Sequence variation in a minibinder against a Microbulbifer monooxygenase

The target is the antibiotic biosynthesis monooxygenase from Microbulbifer, with the sequence: MNHNLFIIARISPKAEFFEQAKQAILSIVPNTLKEEGCLQFAVHEDGECLFLYEEWRSQEDLDKHYAMPYIAPIFEAYQEWLKEPVEINKLERLA

The starting design is a minibinder of 64 residues: SPPETVMRAIRAIAFFYGMTAEQLLRVLDPEAQALKQRMLEEGPTEESEREFMRLLVKLARENN

Predicted structure:
Amino acid sequence: MNHNLFIIARISPKAEFFEQAKQAILSIVPNTLKEEGCLQFAVHEDGECLFLYEEWRSQEDLDKHYAMPYIAPIFEAYQEWLKEPVEINKLERLA
Amino acid sequence: SPPETVMRAIRAIAFFYGMTAEQLLRVLDPEAQALKQRMLEEGPTEESEREFMRLLVKLARENN
Repeated sequence: MNHNLFIIARISPKAEFFEQAKQAILSIVPNTLKEEGCLQFAVHEDGECLFLYEEWRSQEDLDKHYAMPYIAPIFEAYQEWLKEPVEINKLERLA
Repeated sequence: SPPETVMRAIRAIAFFYGMTAEQLLRVLDPEAQALKQRMLEEGPTEESEREFMRLLVKLARENN
């Protein structure tokens, strides 16, 4: 039986690229929320990092999201923008 | 160009999963290898780029 996939993604931009990274993520939120497999997609920040709380119907649906044409430019930009790769934390719901 | 398009996709996905482009290239399965070759020979299309991205994402996730 498949269970929904819950993740928290931590995006750690270099300071000089923080605003650009934030705006790029915000720009894809409407399209992301229209994806059939996306059940939740919430963007938070603490001034240094962006935190994406996400719920997906399946890993397959999250993989499809990463392959979308509107995501590709962001992944390309991450190579310049980020201090380190995105940290993906897979979560199990307890309550 | 077709080689640039292919390598842009590989570098972007590899970076996302904390791999080098060389590491991702080494784990391409026959389906991904065949699609890469087709794109290099015939030129990428919107459809082939999308499918190549799907294959890269799955392979990188499975091998990082």

All structures and binding outcomes here are computed predictions, not measurements.

The first round tests I13->F in helix 1 of the binder, where the isoleucine rests against the target's F75. The variant ranks far worse than the starting design. The phenylalanine keeps F75 and reaches the target's Y66, while binder R50 loses target P69. The larger ring may shift the way the binder sits.

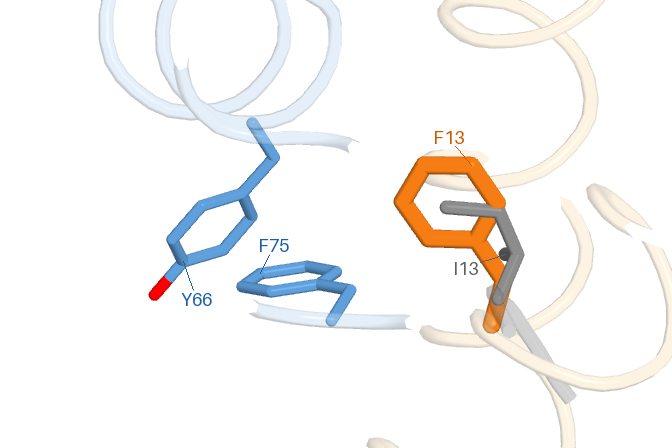
I13->F beside target Y66 and F75, with the old side chain in gray, the new one in orange and the target's residues in blue. These views use one predicted model apiece and draw its polar contacts as dashes; the text counts only contacts that most of the models share.

Next, A12->I enlarges the neighboring binder residue, which lies against target F75 and E76. This design ranks far below the running best. The isoleucine adds target A72, and binder R8 and F16 gain interactions, but binder F15, F16 and R50 part from target L82, Y78 and P69, respectively. A branched side chain probably cannot fit here without rearranging the interface.

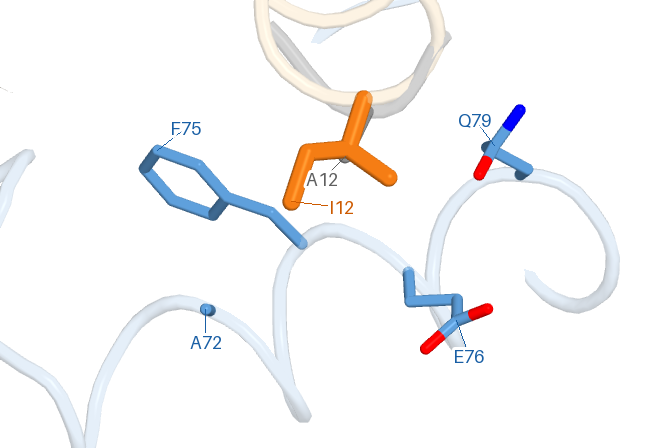
A12->I with target A72, F75, E76 and Q79.

The mutation F16->M replaces a helix 1 ring that sits among target Y66, F75, Y78 and V86. The result is a much worse ranking. Methionine retains these partners except Y78, and binder R61 packs less closely with target D63. A flexible chain may be a poor substitute for a rigid group in this largely aromatic site.

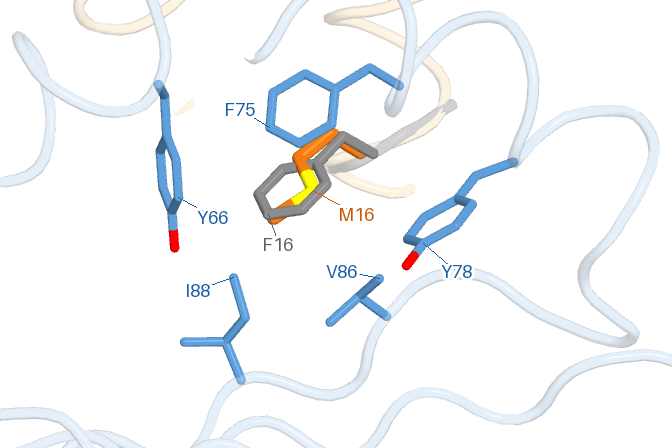
F16->M among target Y66, F75, Y78, V86 and I88.

In the fourth round, F15->K puts a charge where the binder's phenylalanine meets target Y78, Q79, L82 and P85. It ranks far worse, and the prediction cannot place the binder with confidence. A likely explanation is that lysine offers no flat face to this mostly nonpolar patch, and its charge is costly to withdraw from water.

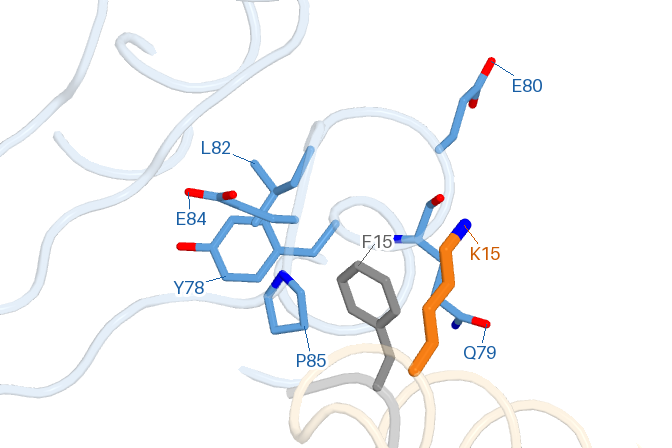
F15->K, laid onto the earlier design's pose, near target Y78, Q79, L82 and P85.

At the same position, F15->Y adds a hydroxyl to the ring that touches target Y78, Q79, L82 and P85. The ranking is essentially unchanged, and F15 stays. Tyrosine holds all of these contacts but L82, which suggests that the aromatic ring is the useful feature.

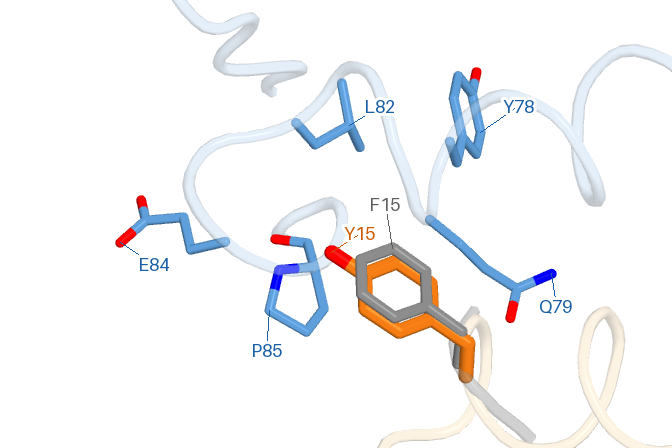
F15->Y with target Y78, Q79, L82, E84 and P85.

With Y17->E, an acid replaces the helix 1 tyrosine that leans on the target's Y66. The variant ranks far worse, and no reliable arrangement of the complex emerges. Losing the ring may be to blame, as may bringing a negative charge near the target's D63.

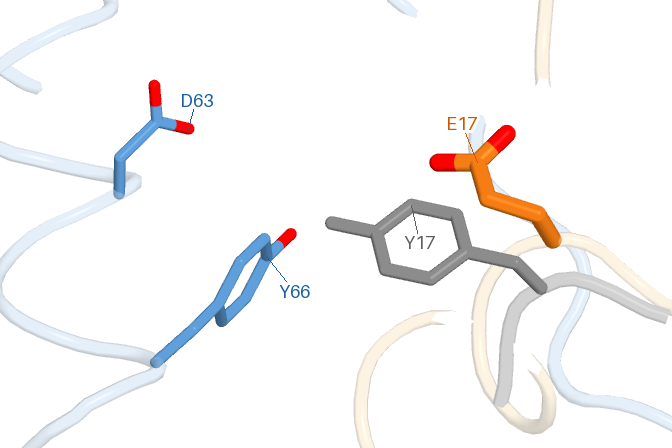
Y17->E near target D63 and Y66.

The seventh round moves to helix 4, where V57->A trims a binder side chain in contact with target D63 and Y66. The design falls far down the ranking. Alanine keeps only Y66, and contacts shift elsewhere: binder R50 moves from target P69 to A67, for example, and binder A12 loses target E76 while binder R8 forms a salt bridge to it. Valine's nonpolar bulk probably helps to seat the helix.

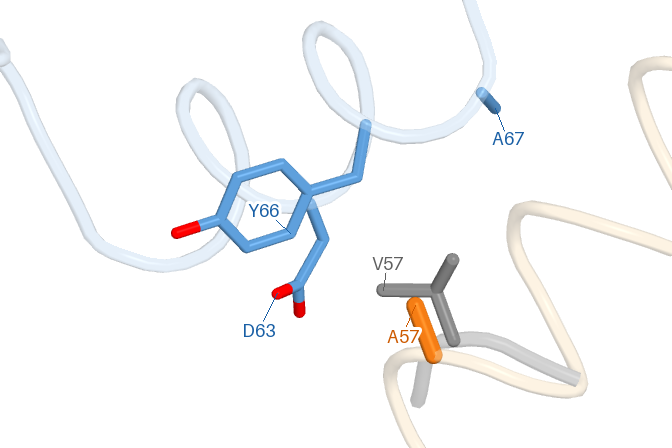
V57->A facing target D63, Y66 and A67.

Back in helix 1, F15->A removes the ring that covers target Y78, Q79, L82 and P85. This ranks far worse, leaving the binder's placement uncertain. Since alanine brings no charge, the loss of the ring appears sufficient to do the damage, consistent with both the lysine and the tyrosine variants.

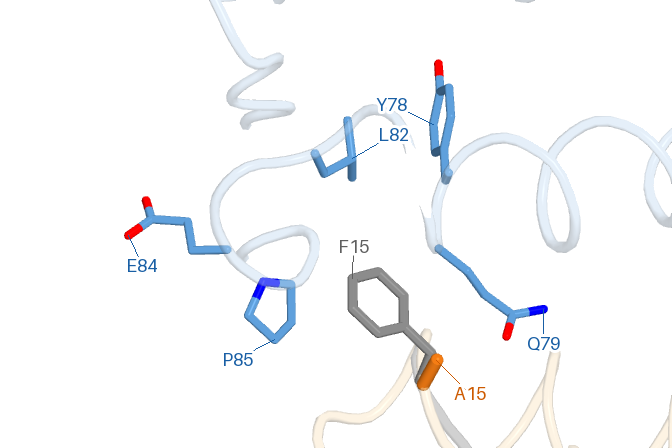
F15->A beside target Y78, Q79, L82, E84 and P85.

The mutation R50->M exchanges a helix 4 arginine, which touches P69 in a target loop, for an uncharged side chain. The variant ranks better and becomes the running best. Methionine lies against target M68 as well as P69, while binder F16 gains target I88 and binder R61 loses its packing, though not its salt bridge, with target D63. This nonpolar loop plausibly prefers a neutral neighbor to a long, charged one.

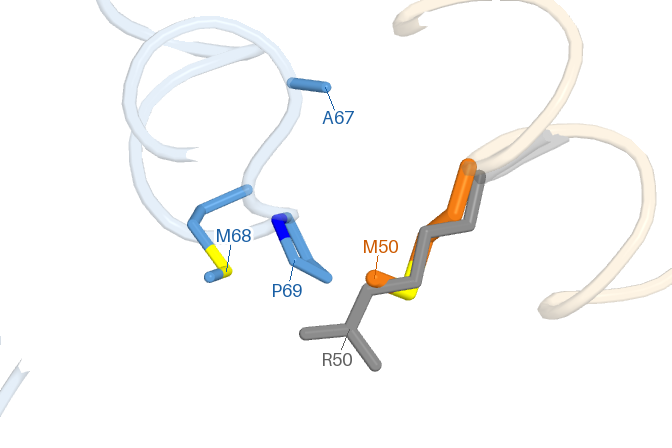
R50->M with target A67, M68 and P69.

On this background, R61->K alters the helix 4 residue that touches target Q59 and pairs with target D63. Although the charge is conserved, the design ranks far worse and yields no trustworthy model of the complex. Arginine's longer reach and its flat guanidinium group, well shaped for hydrogen bonding to a carboxylate, may both matter.

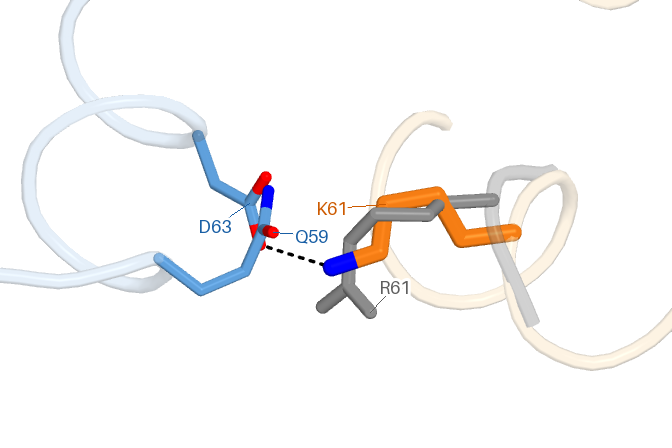
R61->K near target Q59 and D63.

In round eleven, V57->N places a polar amide where the binder's valine meets target D63 and Y66. It ranks worse than the running best. Asparagine touches only Y66, and binder Y17 loses its contact with that same target residue. Like alanine, asparagine gives up D63, so the site seems to favor the shape and nonpolar surface of valine.

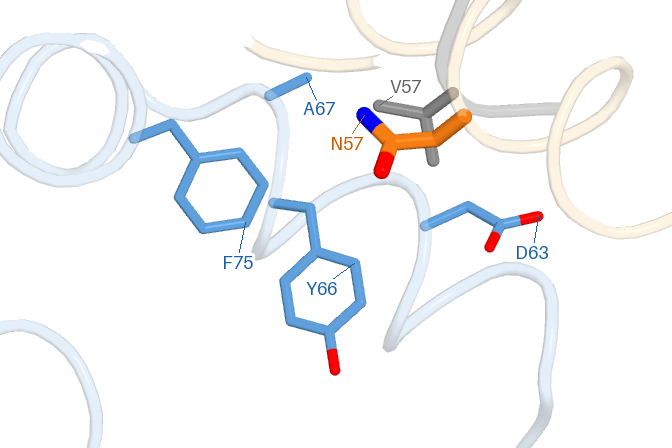
V57->N with target D63, Y66, A67 and F75.

The mutation R54->Y replaces a helix 4 arginine that only grazes the target's A67. The ranking improves, and Y54 is carried forward with M50. The tyrosine lies along target D63 and K64; binder M53 gains target A72 and binder K58 gains target D63, although binder Y17 leaves target Y66. The ring probably offers a broader packing surface, and removing a positive charge near K64 may also help.

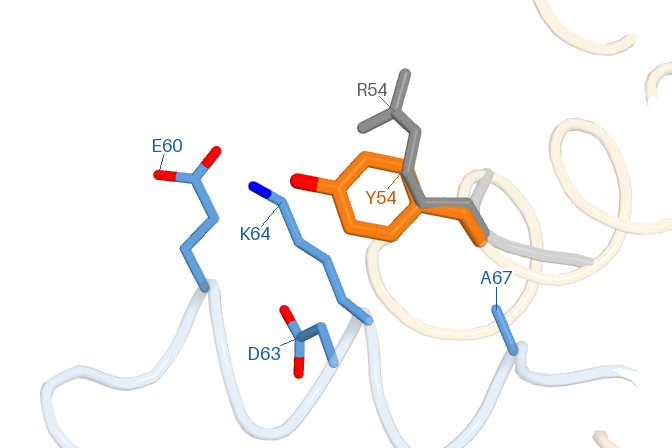
R54->Y alongside target E60, D63, K64 and A67.

Next, M53->R introduces a charge at the adjacent binder position, where methionine contacts target A67 and A72. This variant ranks better, so R53 joins the running best. Arginine preserves those contacts and forms a hydrogen bond to the backbone of A67, while binder I13 slips away from target F75. The new bond is the likely source of the gain, since arginine can pack with its aliphatic stem while its tip donates to a carbonyl.

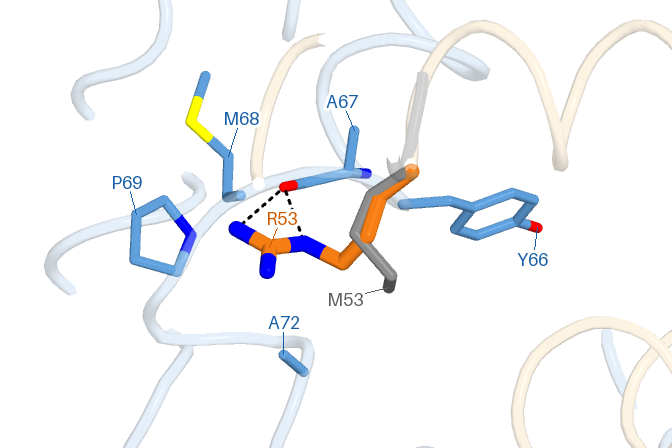
M53->R with target Y66, A67, M68, P69 and A72.

Round fourteen tests M50->Q, at a binder methionine that by now touches target A67, M68 and P69. The two designs rank about level, and M50 is retained. Glutamine contacts only P69, as the original arginine does. The earlier gain at this position may therefore owe more to removing arginine's charge or bulk than to methionine's extra packing.

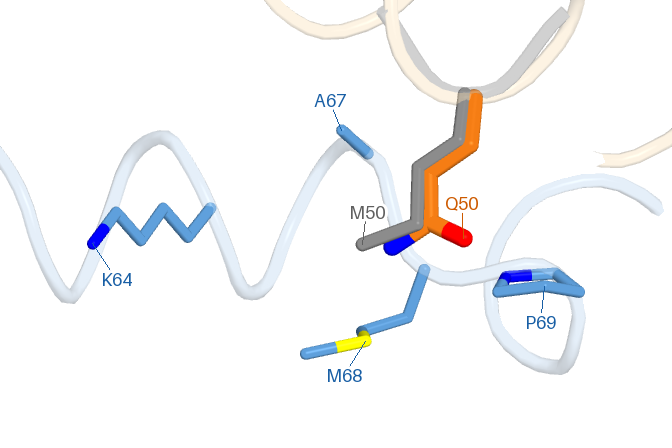
M50->Q near target K64, A67, M68 and P69.

With F16->V, a small branched residue replaces the binder ring lying among target Y66, F75, Y78, V86 and I88. The ranking hardly moves, and F16 remains. Valine keeps only F75 and V86, but its backbone forms a hydrogen bond with that of V86, and binder Y17 reaches target I88. These additions, absent with methionine, may offset the lost packing, although the two substitutions are made on different backgrounds.

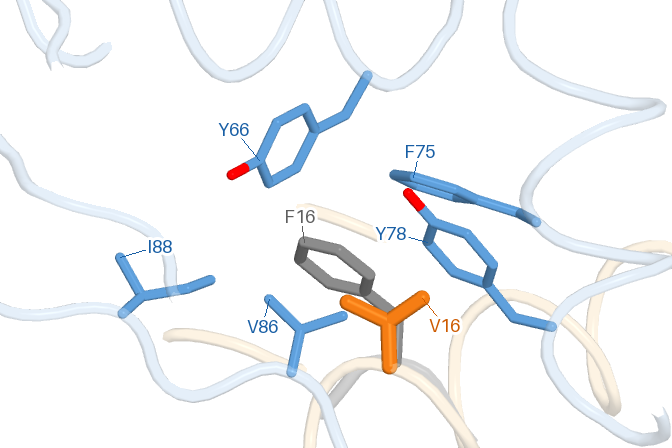
F16->V among target Y66, F75, Y78, V86 and I88.

The mutation Y54->F takes the hydroxyl from the binder ring that rests on target D63 and K64. It ranks neither better nor worse to any clear degree, and the running best keeps Y54. Phenylalanine maintains those contacts and adds target E60, suggesting that the hydroxyl contributes little.

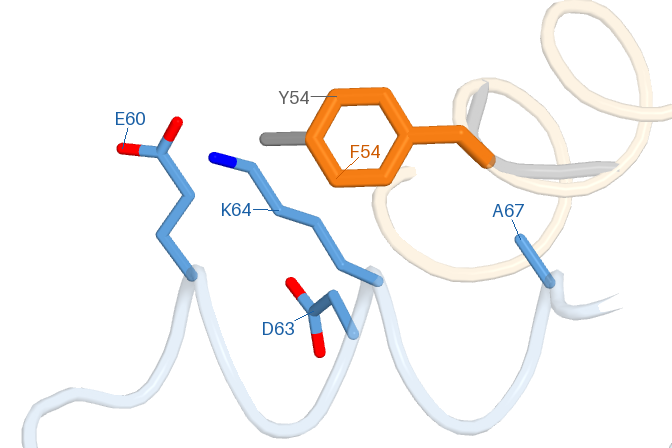
Y54->F with target E60, D63, K64 and A67.

The best design overall carries R50->M, R54->Y and M53->R, ranks far better than the start and has a confidently predicted interface. Its sequence is: SPPETVMRAIRAIAFFYGMTAEQLLRVLDPEAQALKQRMLEEGPTEESEMEFRYLLVKLARENN

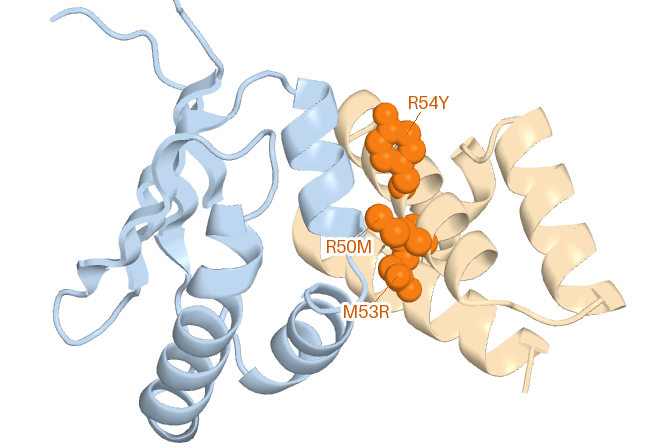
The whole final complex, with the target in pale blue, the binder in pale orange and the side chains that differ from the start as orange spheres.

The predictions favor a binder that presents nonpolar side chains from helix 1 to the target surface around Y66, F75, Y78 and P85. On the binder, position 15 calls for an aromatic ring, phenylalanine or tyrosine, and position 17 does much better with tyrosine than with glutamate. Position 16 accepts phenylalanine or, in the final background, valine, whereas methionine fares badly in the starting one. Added bulk is best avoided at binder A12 and I13, even when it brings new contacts.

Along helix 4 of the binder, the predictions favor a neutral methionine or glutamine at 50 beside target P69, an arginine at 53 that reaches the backbone of target A67, and an aromatic ring at 54 over target D63 and K64. Valine is preferred to alanine or asparagine at 57, against target D63 and Y66. At 61 they favor arginine for the salt bridge to target D63, and even the conservative change to lysine is one to avoid.